# Nanobody variants against a Bacteroidota lipoyl-binding protein

A lone histidine, set among short strands and loops, marks the site studied on this lipoyl-binding domain-containing protein from Bacteroidota. All structures and outcomes were computed, and none was confirmed by experiment.

Target sequence, possibly one domain of the protein: MKYDILVTEQGEYKTTFSRKYLIRKNYAPLNIKNVISAIPGTIIKLNIALKDEVAEGDVLLELDAMKMHNKILAPMSGIIKSIHVTEGVRVPKNFLMVEFE

Starting nanobody: QVQLVESGGGVVQPGRSLRLSCAASGSISSIDVMGWYRQAPGKQRELVASIAISDDKANYADSVKGRFTISRDNSKNTMYLQMNSLKPEDTAVYYCYALNISRGYSGYPYNKAYWGQGTQVTVSS

Residues are numbered sequentially along each chain, not by an antibody scheme. Mutations are all in the nanobody, and each variant was compared with the working design, the best so far.

## 1. I101L + A113G

I101L + A113G, both in CDR3, ranked far worse. Leu101 kept the backbone hydrogen bond to target Leu50 but shifted its packing from target Leu46 to Leu50, while Gly113 gave up a faint contact with Thr86. Nanobody Val33 and Lys57 also lost contacts with target His84 and Asn34, respectively, suggesting a wider disturbance.

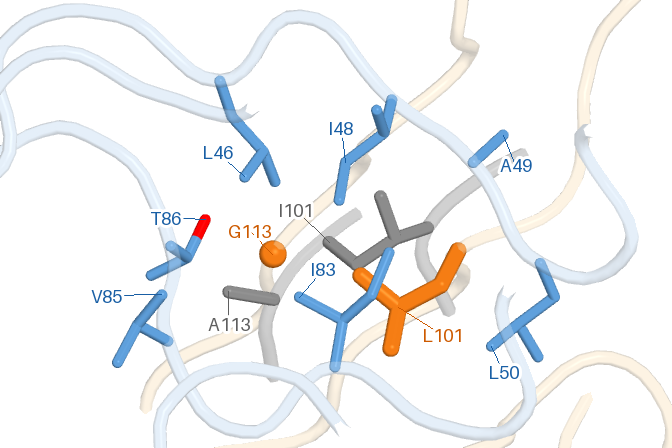
I101L + A113G near target Leu46, Leu50, Ile83 and Thr86, with old side chains gray, new ones orange and target residues blue. Only one of the repeated predictions is pictured each time, with dashes for its possible hydrogen bonds; the discussion ignores those that don't recur across predictions.

## 2. A52L + N111W

A52L + N111W greatly reduced predicted binding, leaving no reliable complex. Ala52 in CDR2 had grazed target Ser82 and His84, and Asn111 in CDR3 had grazed Leu46, Thr86 and Glu87. Either larger replacement may have lacked room.

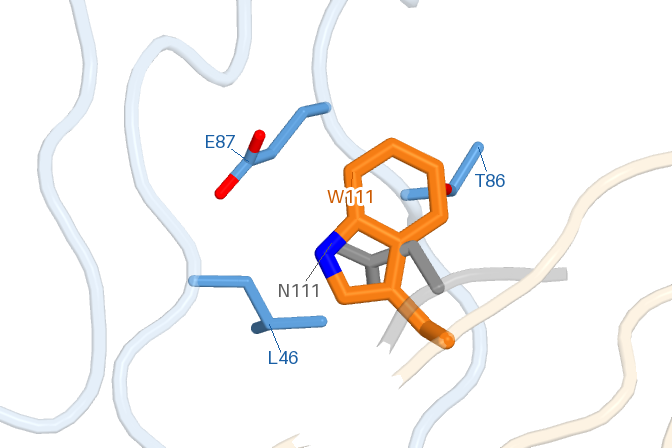
N111W beside target Leu46, Thr86 and Glu87.

## 3. Y97N + A113W

Y97N + A113W ranked far worse, and its placement was uncertain. Tyr97 in CDR3 had hydrogen-bonded to the backbone of target His84, a reach the shorter asparagine probably could not match. Tryptophan also added bulk near target Thr86.

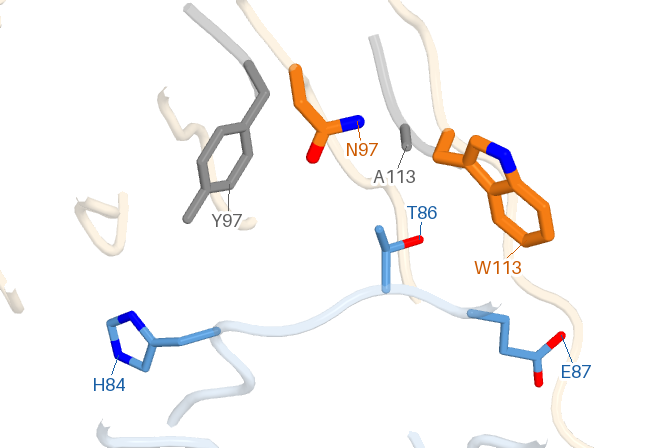
Y97N + A113W with target His84, Thr86 and Glu87.

## 4. N59K + P109G

N59K + P109G was much less likely to bind, by the model, and gave no dependable structure. Asn59 in CDR2 had packed against target Phe95 and Leu96 and hydrogen-bonded to the Leu96 backbone, a role lysine may fill poorly. Pro109 had no stable contact, although glycine could have loosened CDR3.

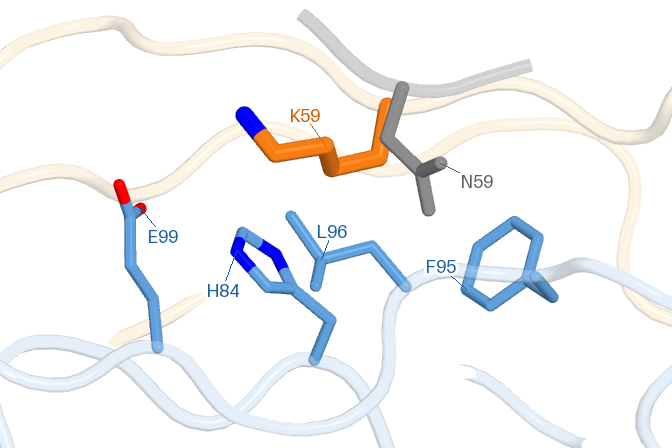
N59K near target His84, Phe95, Leu96 and Glu99.

## 5. S54W + N111K

S54W + N111K ranked far worse, with no convincing binding arrangement. Ser54 in CDR2 had only brushed target Lys81, and Asn111 was similarly peripheral. Added bulk or charge may have interfered, but the light original contacts did not explain the result.

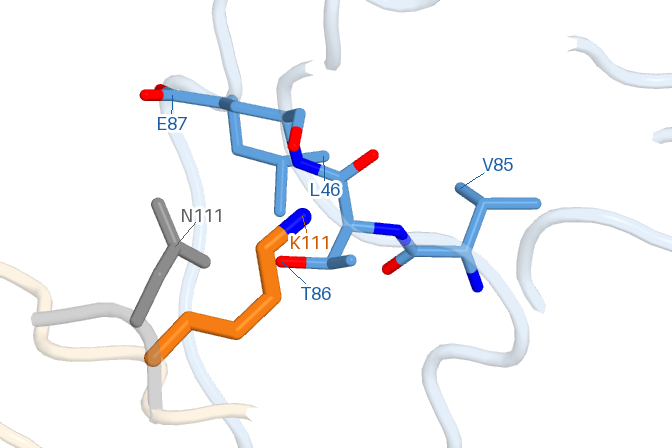
N111K, overlaid on the earlier design's pose, near target Leu46, Val85, Thr86 and Glu87.

## 6. S54A + I101A

S54A + I101A left predicted binding essentially unchanged. Ala54 lost the faint contact with target Lys81. Ala101 gave up target Leu46 but still touched Ile83 and kept the backbone bond to Leu50, suggesting that a large hydrophobic side chain was dispensable here. The variant was not adopted.

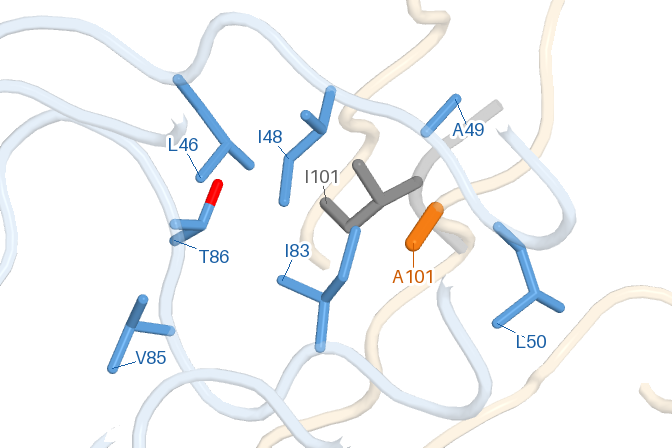
I101A among target Leu46, Leu50 and Ile83.

## 7. S50H + N59E

S50H + N59E sharply reduced predicted binding, and the nanobody could not be placed reliably. Ser50 in CDR2 had packed against target His84 and hydrogen-bonded to it, so a histidine ring may have crowded the pair. Glu59 introduced length and charge where asparagine had met the target Leu96 backbone.

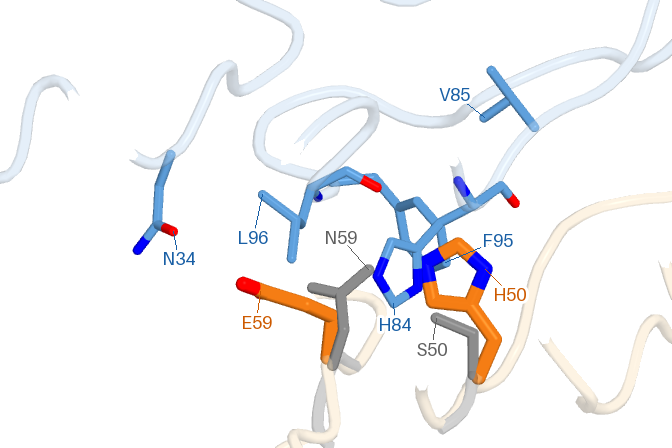
S50H + N59E, overlaid on the earlier design's pose, near target His84, Phe95 and Leu96.

## 8. Y97L

Y97L ranked far worse. Lacking a hydroxyl, leucine lost the bond to the target His84 backbone and found no lasting contact instead. Nanobody Val33 and Leu99 also left His84, and framework Leu47 left target Val91. Extra packing by Ile101 on target Ala49 and Leu50 apparently did not compensate.

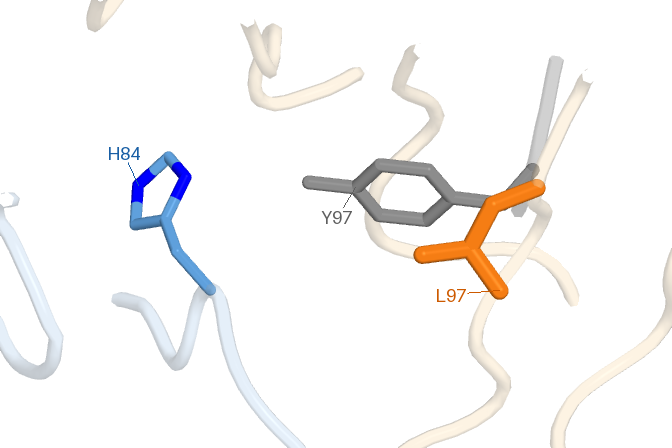
Y97L beside target His84.

## 9. I101N + Y105R

I101N + Y105R improved predicted binding and became the working design. Asn101 lost packing on target Leu46 but kept the Leu50 backbone bond and added a hydrogen bond to the Ile83 backbone, which isoleucine's side chain cannot make. Nanobody Asn111 now packed on Leu46 and bonded to the target Ile48 backbone. Position 105 in CDR3 had no stable contact before or after, making Asn101 the likelier contributor, though it was not tested alone.

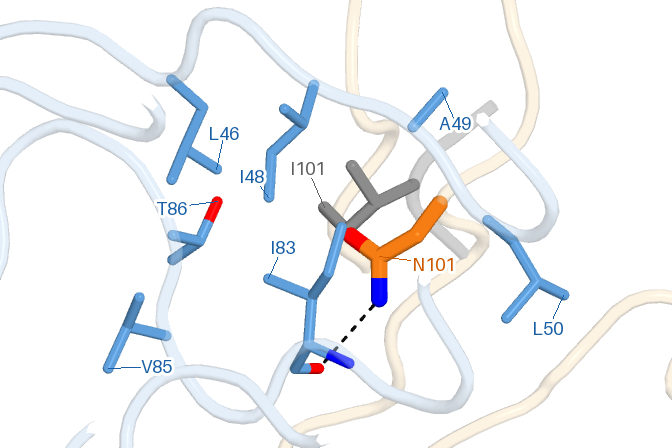
I101N among target Leu46, Ile48, Leu50 and Ile83.

## 10. N111Q

N111Q ranked better and was carried forward. Glutamine kept the packing on target Leu46 and exchanged the Ile48 bond for hydrogen bonds to Thr86 and the Val85 backbone, also packing on Thr86. Its extra methylene probably brought the amide within reach of these partners. Framework Arg45 gained a backbone bond, and Glu46 a salt bridge, with target Arg90. Nanobody Leu99 lost packing on Val85 and Thr86, and Ala113 on Thr86.

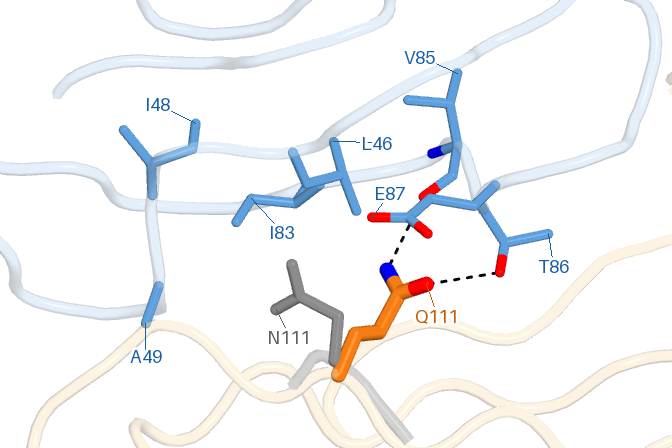
N111Q near target Leu46, Ile48, Val85 and Thr86.

## 11. A52S + Y110S

A52S + Y110S ranked about the same and was not kept. Serine, like alanine, only skimmed target His84, and position 110 in CDR3 remained without a stable contact. Framework Gln44 gained a hydrogen bond to target Thr42, while nanobody Lys57 lost its Asn34 bond and Glu99 packing.

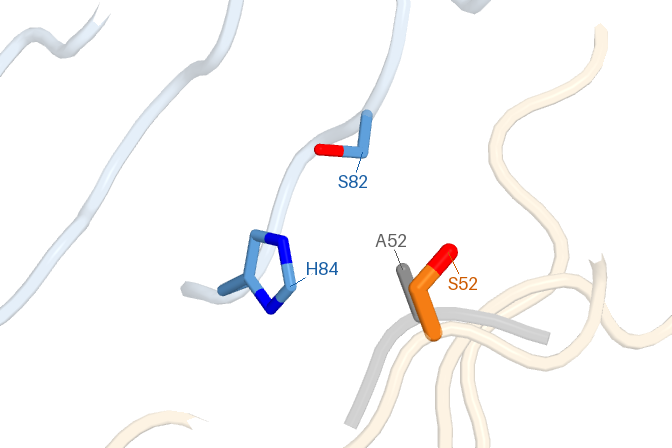
A52S beside target Ser82 and His84.

## 12. S54P + L99Y

S54P + L99Y was less likely to bind, by the model. Pro54 no longer brushed target Lys81. In CDR3, Tyr99 extended leucine's packing on target His84 to Val85 and Thr86, but nanobody Tyr97 lost its His84 bond and Glu46 its Arg90 salt bridge. The larger ring may have displaced its neighbors, or proline may have distorted CDR2.

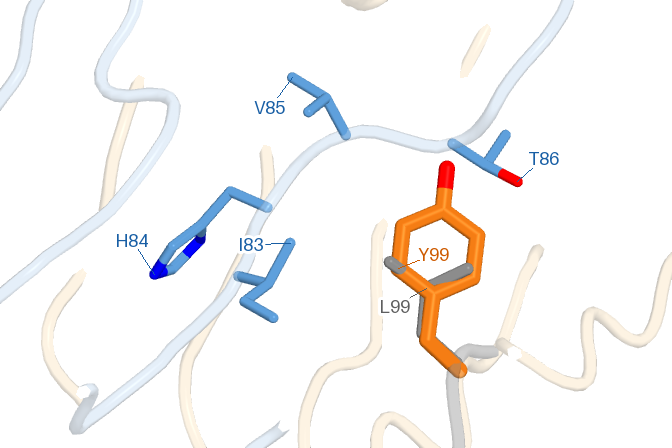
L99Y against target Ile83, His84, Val85 and Thr86.

## 13. D32L + N59D

D32L + N59D greatly reduced predicted binding and yielded no trustworthy complex. Asp32 in CDR1 had packed on target Leu50. Asp59 preserved asparagine's shape but could not donate a side-chain hydrogen bond, which may have mattered at the target Leu96 backbone.

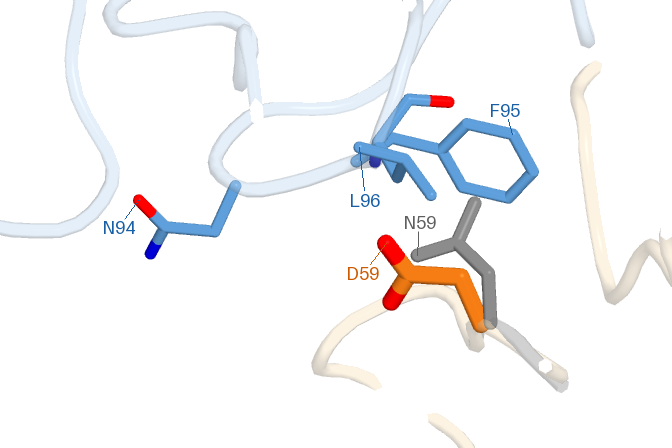
N59D, overlaid on the earlier design's pose, near target Asn94, Phe95 and Leu96.

## 14. Y97L + Y110S

Y97L + Y110S ranked better and became the working design. Leu97 again lost the target His84 bond, but this time packed on Thr86, while Ser110 made no stable contact. Framework Arg45 gained packing on target Val89 and a bond to the Gly88 backbone, and nanobody Asp55 was no longer close to the like-charged target Glu99. The contrast with variant 8 suggested that leucine's value depended on context, supplied either by the mutations adopted since or by Ser110.

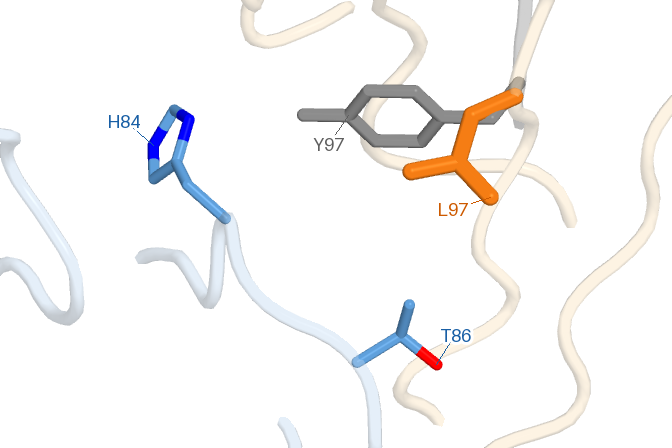
Y97L beside target His84 and Thr86.

## 15. D32Y + V33Y

D32Y + V33Y ranked far worse, and the complex was poorly defined. These CDR1 positions had packed on target Leu50 and His84, respectively. Two aromatic rings may have exceeded the available space.

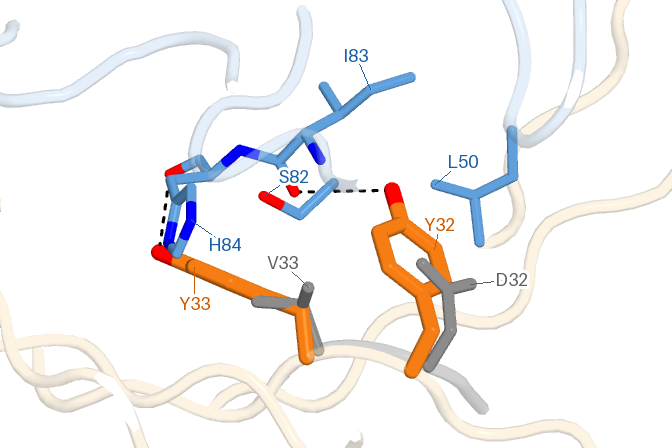
D32Y + V33Y near target Leu50, Ser82, Ile83 and His84.

## 16. V33S + N59V

V33S + N59V sharply reduced predicted binding. Ser33 traded packing on target His84 for a bond to the Ile83 backbone. Val59 packed on target His84, Phe95 and Leu96 but lost the Leu96 hydrogen bond. Framework Arg45 lost its Gly88 and Val89 contacts and Glu46 its Arg90 packing, although Trp115 reached Val89. Packing at position 59 apparently could not replace the amide, though Ser33 may have shared responsibility.

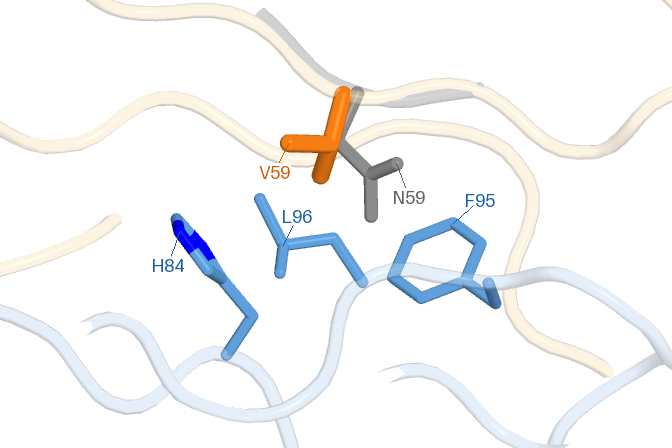
N59V against target His84, Phe95 and Leu96.

## Final design and target preferences

Variant 14 was the best overall, with a confidently modelled interface, and ranked far better than the start. It carried Y97L + I101N + Y105R + Y110S + N111Q.

Final nanobody: QVQLVESGGGVVQPGRSLRLSCAASGSISSIDVMGWYRQAPGKQRELVASIAISDDKANYADSVKGRFTISRDNSKNTMYLQMNSLKPEDTAVYYCLALNNSRGRSGYPSQKAYWGQGTQVTVSS

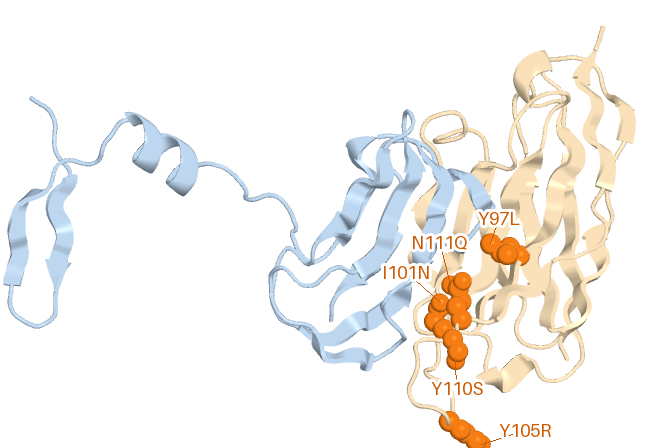
The final complex, with the target pale blue, the nanobody pale orange and side chains that differ from the start as orange spheres.

The predictions favored compact side chains around target His84: nanobody Val33, Ser50 and Leu99, with alanine or serine at 52. They also favored neutral amides able to reach the target backbone, with Asn59 at Leu96, Asn101 at Ile83 and Gln111 at Val85. Only Gln111 was isolated as a gain. Leucine at 97, against target Thr86, was favored only alongside the other adopted mutations.

Framework residues 44 to 47 covered the target stretch from Gly88 to Pro92, with Leu47 also packing on Val85 and Phe95. Nanobody Glu46, Asp55, Lys57 and Arg103 formed salt bridges with target Arg90, Lys81, Glu99 and Asp52, respectively, although these nanobody positions were never varied.

The predictions argued against replacing Asn59, crowding His84, or placing bulky residues at 32, 54, 111 or 113. Because those changes all came in pairs, the individual cautions remain inferences.